# Side-chain changes in an antibody Fv modelled against a Burkholderia DUF6566 protein

The starting design is an antibody Fv whose heavy chain (HC) sits on a helical face of the target, a DUF6566 domain-containing protein from Burkholderia, while its light chain (LC) covers the neighbouring loops and C-terminal tail. All structures and effects on binding described here come from computational prediction, and none from laboratory measurement.

Target sequence: MHASEMFMGHEIRVEATRNERGAWVAHVRIFRDGAPVDLPAPELVTPEWLTCDEALRGGLDQGRIMLKTHDR

Starting design: VH: QVQLVQSGAEVKKPGASVKVSCKASGYTFSNQFINWMRQAPGQGLEWMGWIYTYTGITTYADKFQGRVTFTLDTSISTAYMELSRLRSDDTAVYYCAREDDAIPSGDVFDIWGQGTLVTVSS VL: DVVMTQSPLSLPVTLGQPASISCRSSQSLVYSDGKTYLHWYLQKPGQSPQLLIYEASNRFSGVPDRFSGSGSGTDFTLKISRVEAEDVGVYYCMQSFDSPPTFGQGTKLEIK

Predicted structure:
């Protein structure tokens, strides 16, 4: 399950997968002009969601927060 | 029309709190960063922080940390700013503003509320 | 915090004449993406600020082409090729390179 969006000139790409508990987790990657950008994750605890669509939306929101809080 | 409409002017005594509302209309309120700024009389603009309307995650400028709280009521497309322990130098016009998320740099405010004058006097 | 310094603070201009406003930042506003994180707002008398220029040189939707922005690094300029009565107000530069976003102190443009 995949989603992406553009925000602040970056592409936020999210892949949602099920873990061993059957919960959905989001894998967030950030790209600028097709190249990956390494940004610090906001928290150490990985959120879990009940549905794939919620995990995709949550991952996109995490990407937005990562970009908004990133010092240059 | 796309707009942010703020609550009316307030007069407060030192030590009180004030809560300013910012209601969105003409567009979808979710998934946006609402920023708050203030402008003391005859002075420039000062950023106070933002709230992300989908999750309610906030960032506050260091100067206001511990005194300001941003909240949401998404059922009525409204953001709130509450400033506590008011003092006379908190007298200012307070603005909410929306970020234009189509602009790559971010932190660019395309829609501003009309402003709310908060006067703090004894 | 990034300090934004504007000059002049007061700018009386004759109608139809050009105007130029300077903004200087305490650090470079150019990121490795090649973009400049400097923006200009106009606050007309009795109004809230409105966006004029984003990323140093891009006019926001609906902004007349007599407004132009230029500069890079730490030195930026907003120009008005021919001042009109509706251009009266206070002009602010703002940086979004580093948190917190910070504004210049403003340049008040008046018709003399």
């Amino acid at each position: 399950m995949h989603a992406s969006e553009m925000f602040m000139g970056h592409e936020i790409r999210v892949e949602a997968t099920r873990n061993e508990r059957g919960a959905w987790v989001a894998h967030v990657r950030i790209f600028r002009d097709g190249a990956p950008v390494d940004l610090p994750a906001p928290e150490l605890v990985t959120p879990e969601w009940l549905t794939c669509d919620e995990a995709l939306r949550g991952g996109l929101d995490q990407g937005r927060i990562m970009l908004k809080t990133h010092d240059r | 029309q796309v707009q942010l409409v703020q609550s009316g002017a307030e007069v407060k005594k030192p030590g009180a709190s004030v809560k300013v509302s910012c209601k969105a209309s003409g567009y979808t309120f979710s998934n946006q960063f609402i920023n708050w700024m203030r402008q003391a009389p005859g002075q420039g603009l000062e950023w106070m922080g933002w709230i992300y309307t989908y999750t309610g995650i906030t960032t506050y400028a260091d100067k206001f940390q511990g005194r300001v709280t941003f909240t949401l009521d998404t059922s009525i497309s409204t953001a709130y700013m509450e400033l506590s322990r008011l003092r006379s130098d908190d007298t200012a016009v307070y603005y909410c503003a929306r970020e234009d998320d189509a602009i790559p740099s971010g932190d660019v405010f395309d829609i501003w509320g009309q402003g709310t004058l908060v006067t703090v006097s004894s | 915090d990034v300090v934004m310094t504007q000059s002049p603070l007061s700018l009386p201009v004759t109608l139809g004449q050009p105007a130029s406003i300077s903004c200087r930042s305490s650090q470079s506003l150019v990121y490795s993406d090649g973009k400049t994180y400097l923006h200009w707002y106009l606050q007309k008398p009795g109004q809230s600020p409105q966006l004029l220029i984003y990323e140093a040189s891009n006019r926001f939707s609906g902004v007349p082409d007599r407004f132009s922005g230029s500069g890079s690094g730490t030195d930026f300029t907003l120009k008005i090729s021919r001042v009109e009565a509706e251009d009266v107000g206070v002009y602010y530069c703002m940086q979004s390179f580093d948190s917190p976003p910070t504004f210049g102190q403003g340049t008040k443009l008046e018709i003399k």

Numbering is sequential along each chain. Binder residues are marked HC or LC, and unmarked residues belong to the target.

At the outset, HC Phe33, HC Trp50 and HC Tyr52 lie along the target helix from Asp61 to Thr69, and HC Glu99 and HC Asp107 form salt bridges with Lys68. LC Tyr31, LC Tyr37 and LC Phe97 gather around the target's last residue, Arg72. Each trial is compared with the baseline, the best design up to that point.

## 1. HC phenylalanine 33 to glutamine

The glutamine variant is predicted to engage the target less strongly than the baseline does. HC Phe33, in CDR-H1, rests against target Phe7, Arg64, Ile65 and Lys68. A ring suits these neighbours, since even arginine and lysine have long nonpolar stems. The variant cannot be placed reliably, so lost hydrophobic packing is only an inferred cause. Phenylalanine stays.

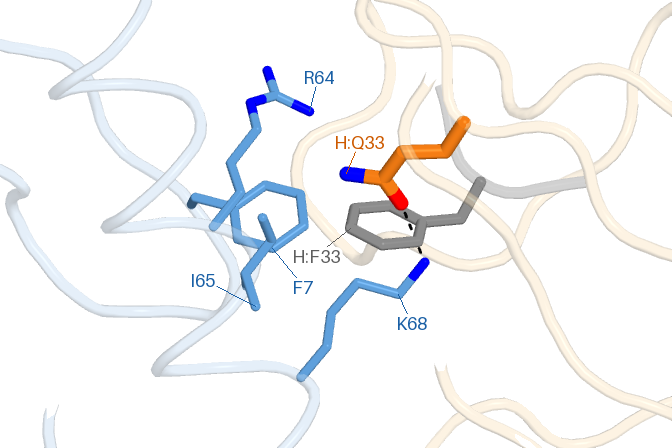
HC phenylalanine 33 (gray) to glutamine (orange), with target Phe7, Arg64, Ile65 and Lys68 in blue. These views use one predicted model apiece and draw its polar contacts as dashes; the text goes by what most predictions agree on, which may be fewer bonds.

## 2. HC phenylalanine 33 to methionine

Swapped into the baseline, methionine impairs predicted binding. This variant also lacks a dependable model of the complex. Methionine is hydrophobic but flexible, which suggests that the site needs the flat, rigid shape of a ring as well as nonpolar character. The change is dropped.

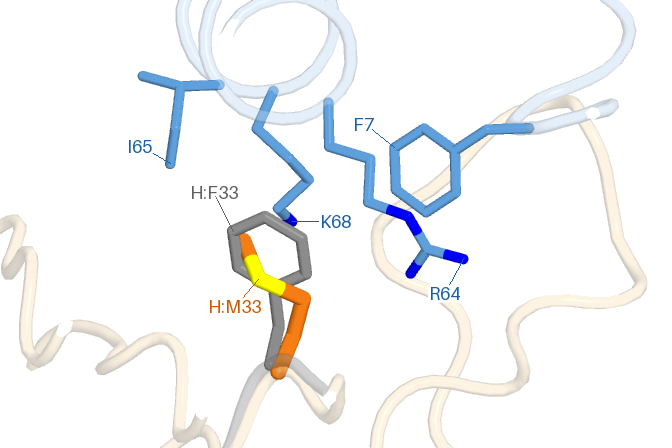
HC phenylalanine 33 to methionine, overlaid on the earlier pose with target Phe7, Arg64, Ile65 and Lys68.

## 3. HC asparagine 31 to arginine

This variant behaves as an improved binder in the prediction. HC Asn31, in CDR-H1, makes only a backbone hydrogen bond to target Arg64. Arginine keeps that bond, lies against Arg64 and forms salt bridges with Glu5 and Asp61. Pairing with these acids probably outweighs the repulsion from Arg64. HC Arg31 enters the baseline.

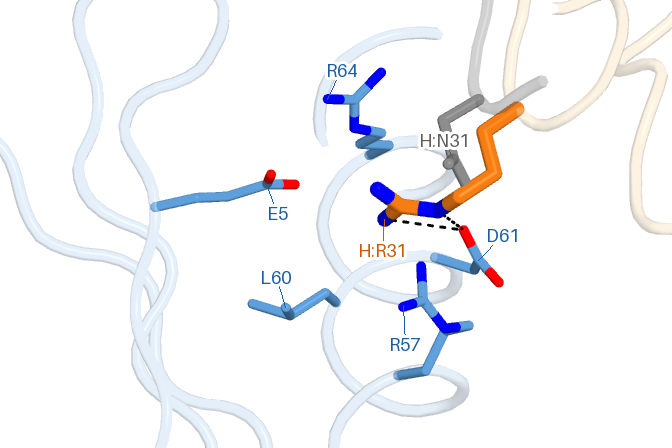
HC asparagine 31 to arginine, with target Glu5, Arg57, Leu60, Asp61 and Arg64.

## 4. HC arginine 31 to glutamate

The glutamate variant is expected to bind less strongly than the baseline. Its position on the target is uncertain, but an acid cannot replace the arginine's salt bridges to Glu5 and Asp61 and may be repelled by those residues. Arginine is retained.

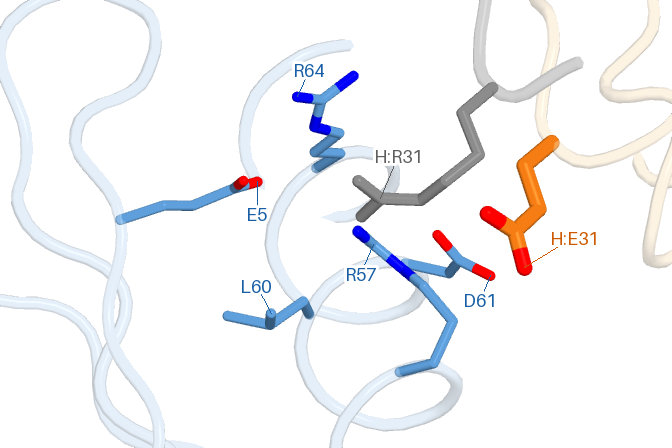
HC arginine 31 to glutamate, with target Glu5, Arg57, Leu60, Asp61 and Arg64.

## 5. LC tyrosine 31 to phenylalanine and LC serine 99 to isoleucine

Introduced together, these changes boost predicted binding. In CDR-L1, LC Tyr31 contacts only Arg72, whereas phenylalanine, lacking the hydroxyl, also meets Gly9, His10 and Arg32. In CDR-L3, LC Ser99 has no consistent partner, whereas isoleucine rests on Thr69 and His70 and makes a backbone hydrogen bond to Asp71.

Elsewhere, HC Arg31 gains contact with Arg57 and LC Asp33 with Gly9, while Arg64 loses its hydrogen bond with HC Arg31 and its packing with both that residue and HC Tyr52. Broader light-chain coverage plausibly explains the gain, but neither change can be credited alone. Both are carried forward.

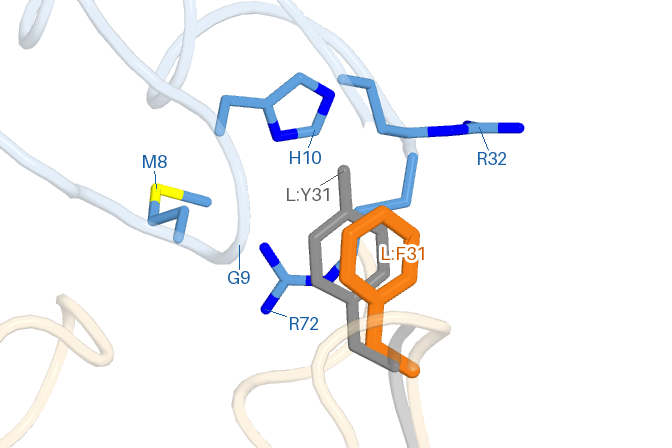
LC tyrosine 31 to phenylalanine, with the old binder overlaid on the new pose beside target Met8, Gly9, His10, Arg32 and Arg72.

## 6. HC phenylalanine 33 to glutamine

On the updated baseline, this variant is modelled as a severely compromised binder. The change removes the ring covering Arg64, Ile65 and Lys68, and again no trustworthy placement emerges. The added light-chain contacts apparently cannot substitute for this packing on the helix. Phenylalanine stays.

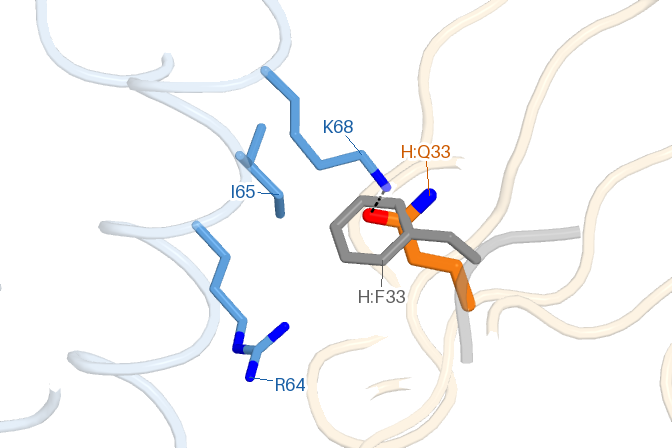
HC phenylalanine 33 to glutamine, with target Arg64, Ile65 and Lys68.

## 7. LC tyrosine 37 to lysine

The lysine variant is predicted to hold the target less strongly than the baseline does. LC Tyr37, in CDR-L1, hydrogen bonds to the Gly9 backbone and leans on Arg72. Lysine makes no lasting contact, and HC Arg31 also parts from Arg57 and LC Phe31 from Gly9. These losses may matter because nothing is gained in return. The change is not kept.

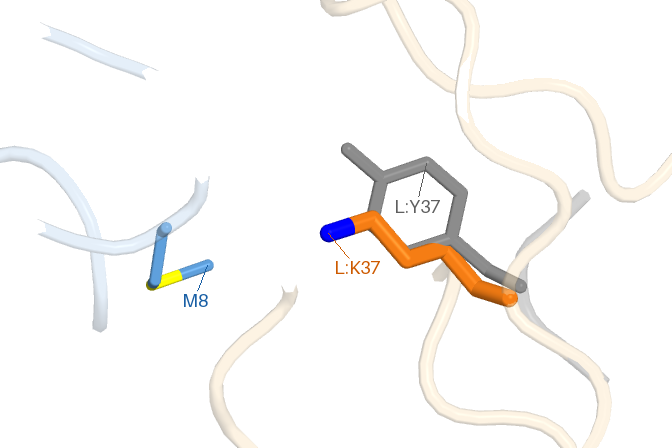
LC tyrosine 37 to lysine, with the old binder overlaid on the new pose near target Met8.

## 8. LC serine 32 to tyrosine

Placed in the baseline, tyrosine leaves predicted binding about the same. LC Ser32, in CDR-L1, only grazes target Arg32 and Asp33, and the larger ring settles against Arg32. Extra contact with this target loop seems to bring little net benefit, and serine remains.

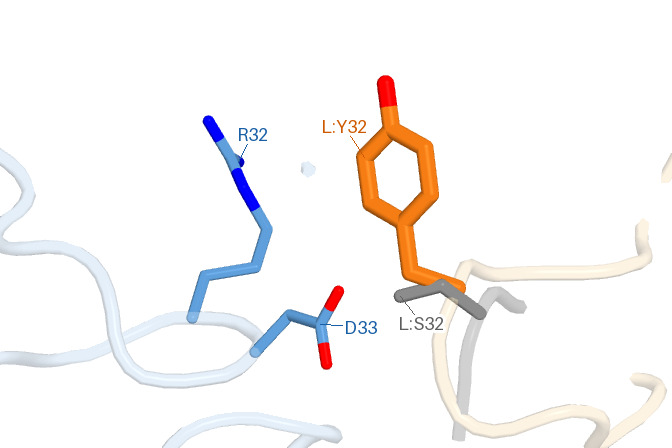
LC serine 32 to tyrosine, with target Arg32 and Asp33.

## 9. HC tyrosine 52 to leucine

The leucine variant behaves as a far poorer binder in the prediction. HC Tyr52, in CDR-H2, lies against Asp61 and Ile65 and hydrogen bonds to Asp61, matching a patch where polar and nonpolar residues adjoin. The variant's contacts cannot be assigned reliably. Leucine lacks both the hydroxyl and the ring, and either loss could be responsible. Tyrosine is retained.

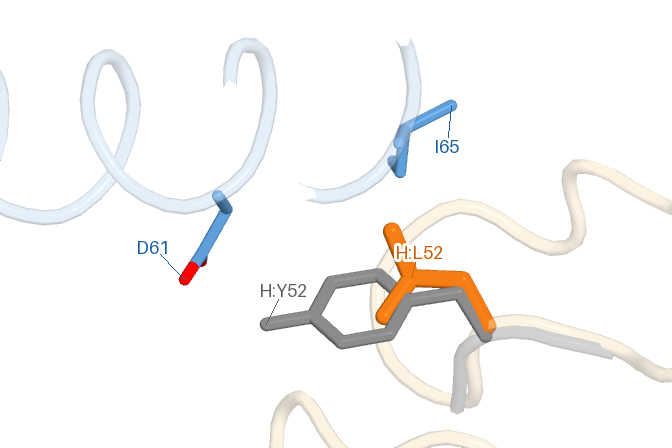
HC tyrosine 52 to leucine, overlaid on the earlier pose with target Asp61 and Ile65.

## 10. HC aspartate 101 to arginine

The arginine variant is computed to engage the target more strongly than the baseline does. In that baseline, HC Asp101 of CDR-H3 merely brushes Arg64. The longer arginine lies against Arg64 but also brings like charges together. The added packing may help, although these contacts do not fully explain the gain. HC Arg101 is carried forward.

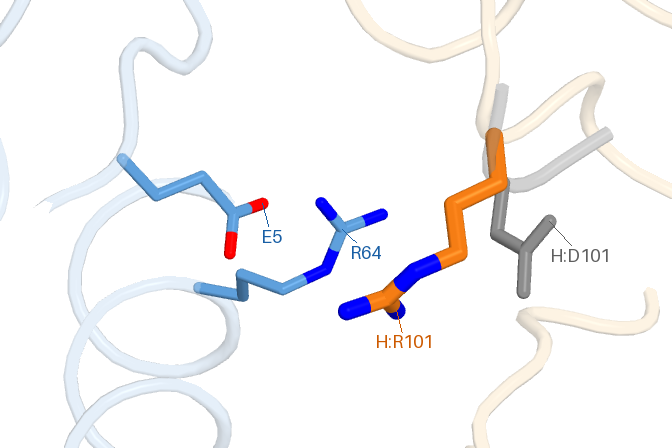
HC aspartate 101 to arginine, with target Glu5 and Arg64.

## 11. LC tyrosine 37 to arginine

Swapped into the baseline, this change does not appreciably alter predicted binding. Arginine gives up the tyrosine's bond to Gly9 and its contact with Arg72, and only skims Met8 and Gly9. The backbone bonds from LC Ser96 and LC Phe97 to Arg72 disappear, as does the contact of LC Ile99 with Thr69, while HC Phe33 regains Phe7. The contacts do not clearly show why arginine is tolerated when lysine, on an earlier baseline, is not. Tyrosine stays.

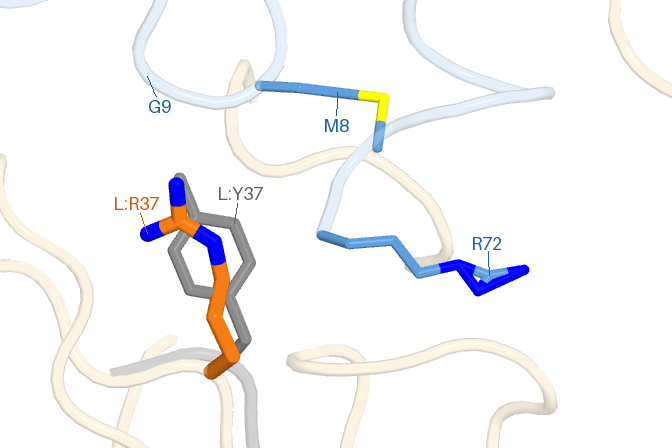
LC tyrosine 37 to arginine, with target Met8, Gly9 and Arg72.

## 12. LC aspartate 33 to leucine

This variant is predicted to be a compromised binder. LC Asp33, in CDR-L1, sits against Gly9. With leucine the Fv adopts a different pose, in which the new residue touches Leu56 and Arg57 and makes a backbone hydrogen bond to Arg57. These contacts belong to another, apparently less favorable arrangement, so they cannot be read as additions to the existing interface. Aspartate is retained.

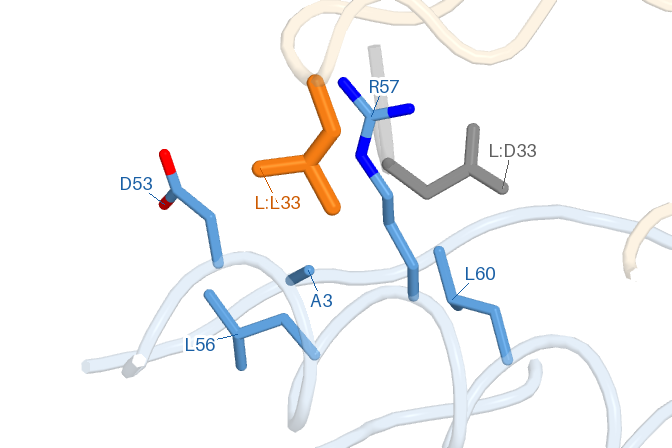
LC aspartate 33 to leucine, with the old binder overlaid on the new pose beside target Ala3, Asp53, Leu56, Arg57 and Leu60.

## 13. LC phenylalanine 31 to arginine

The arginine variant is expected to bind about as strongly as the baseline. The ring's contacts with Gly9, His10, Arg32 and Arg72 give way to a positive charge near Arg72. LC Tyr37 also loses its packing with Arg72, LC Ser96 its bond to that residue, and HC Trp50 its contact with Thr69. A new hydrogen bond from LC Ser32 to target Asp33 may compensate in part, but the result is largely unexplained. The baseline is unchanged.

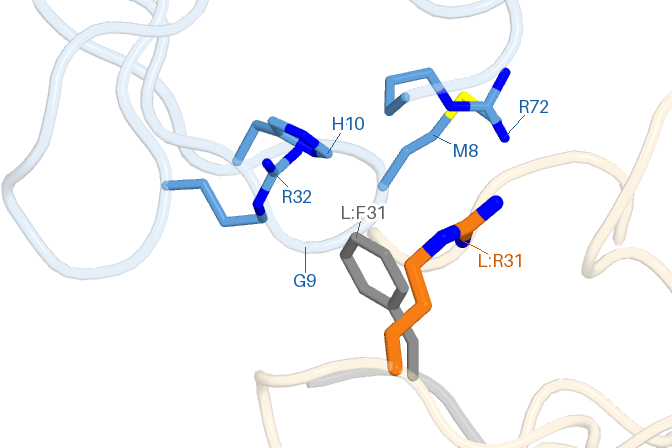
LC phenylalanine 31 to arginine, with target Met8, Gly9, His10, Arg32 and Arg72.

## 14. HC arginine 101 to tyrosine and LC phenylalanine 31 to methionine

Together, these changes sharply impair predicted binding. HC Tyr101 still rests on Arg64, now without charge repulsion, while LC Met31 keeps only Arg72 among the ring's partners. LC Tyr37 and LC Phe97 no longer lie against Arg72, and LC Ile99 loses its bond to Asp71, although HC Trp50 gains Ile65. A looser hold on the tail may contribute, but the effects of the two changes cannot be separated. Neither is kept.

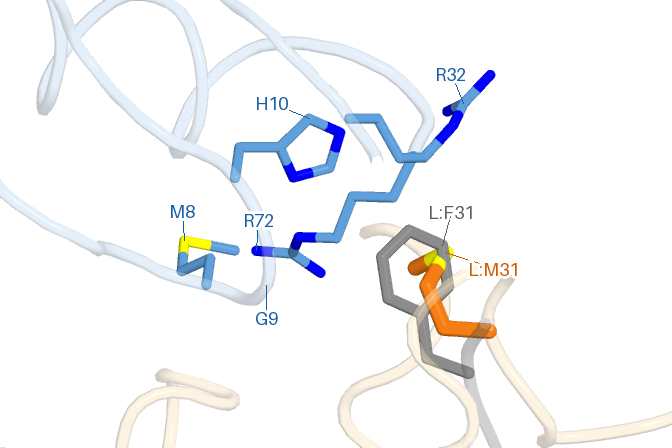
LC phenylalanine 31 to methionine, with target Met8, Gly9, His10, Arg32 and Arg72.

## 15. LC aspartate 33 to glutamate and LC serine 96 to aspartate

The double variant is modelled as a much weaker binder. LC Glu33 loses the aspartate's contact with Gly9. In CDR-L3, LC Asp96 preserves the backbone bond to Arg72, but the bond from LC Ile99 to Asp71 is lost. The longer acid may fit poorly, or the added charge may disturb the loop, and the contacts alone do not account for so large a drop. Both changes are discarded.

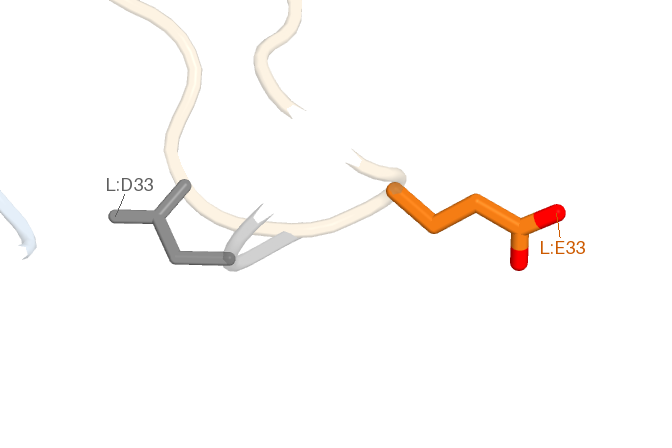
LC aspartate 33 to glutamate, with the old binder overlaid on the new pose and no target residue near enough to draw.

## 16. LC aspartate 98 to serine

The serine variant is predicted to engage the target more strongly than the baseline does. LC Asp98, in CDR-L3, presses a negative charge against target Asp71. Serine hydrogen bonds to that acid, and LC Ser32 gains a hydrogen bond to target Asp33. Exchanging repulsion for a neutral donor is the likely benefit. LC Ser98 joins the baseline.

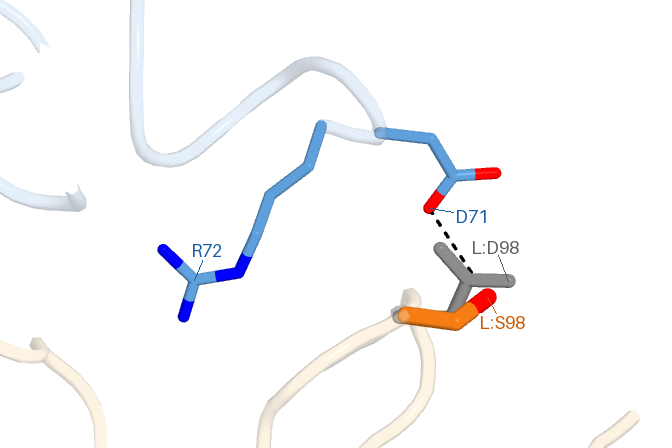
LC aspartate 98 to serine, with target Asp71 and Arg72.

## 17. HC glycine 106 to tryptophan

Introduced into the baseline, tryptophan greatly impairs predicted binding. HC Gly106, in CDR-H3, makes only glancing contact with Phe7 and Met8. Tryptophan lies against Met8 and Arg72, and HC Trp50 gains Ile65 and HC Tyr52 gains Arg64. However, HC Thr55 leaves Ile65 and LC Ser32 loses its bond to target Asp33. These exchanges do not explain the size of the loss. The loop may need glycine's small size or backbone freedom, and glycine stays.

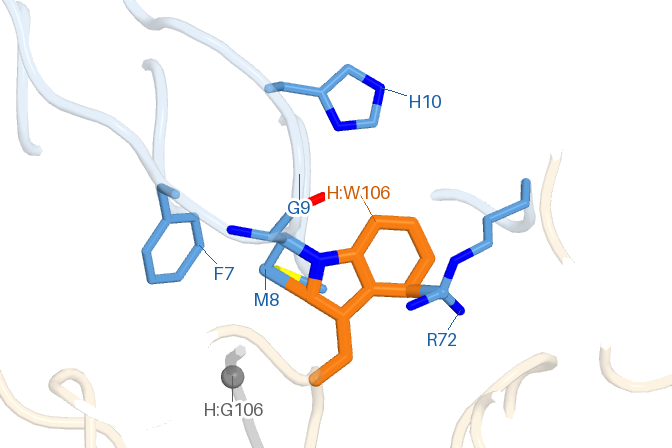
HC glycine 106 to tryptophan, with target Phe7, Met8, Gly9, His10 and Arg72.

## The final design and what the target favors

The best design is the trial 16 variant, which is predicted to bind far better than the start. It carries HC Arg31, HC Arg101, LC Phe31, LC Ser98 and LC Ile99, and its interface is modelled with confidence.

Final design: VH: QVQLVQSGAEVKKPGASVKVSCKASGYTFSRQFINWMRQAPGQGLEWMGWIYTYTGITTYADKFQGRVTFTLDTSISTAYMELSRLRSDDTAVYYCAREDRAIPSGDVFDIWGQGTLVTVSS VL: DVVMTQSPLSLPVTLGQPASISCRSSQSLVFSDGKTYLHWYLQKPGQSPQLLIYEASNRFSGVPDRFSGSGSGTDFTLKISRVEAEDVGVYYCMQSFSIPPTFGQGTKLEIK

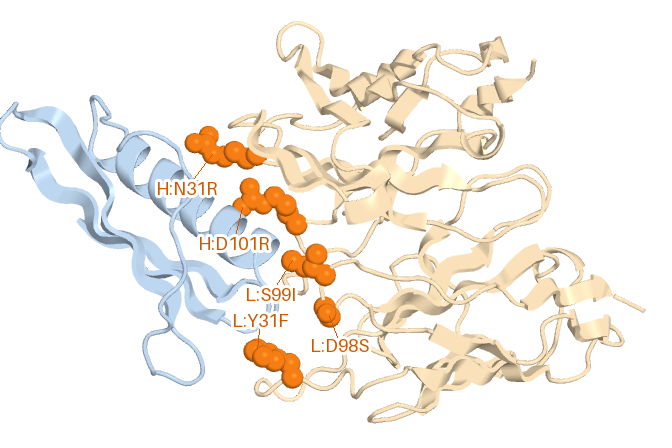
The final complex, with the target in pale blue, the binder in pale orange and side chains that differ from the start as orange spheres.

On the target helix, the predictions favor aromatic side chains: HC Phe33 over Arg64, Ile65 and Lys68, and HC Tyr52 with hydrogen bonds to Asp61 and Arg64. They also favor arginine at HC positions 31 and 101, which in the final model pair with Asp61 and Glu5 respectively despite nearby target arginines. HC Trp50, HC Glu99 and HC Asp107 surround Lys68, although no trial varies them.

At the tail, the favored design makes backbone hydrogen bonds to Asp71 and Arg72 and places a small neutral donor, LC Ser98, beside Asp71. Hydrophobic LC Phe31 and LC Ile99 are favored as a pair. There is some latitude in CDR-L1, where arginine at position 31 or 37, or tyrosine at 32, makes little predicted difference.

The predictions argue against giving up the rings at HC 33 and HC 52, and against acids at HC 31 or LC 98, lysine at LC 37, leucine at LC 33 and a bulky replacement for HC Gly106. They also disfavor HC Tyr101 combined with LC Met31, and LC Glu33 combined with LC Asp96.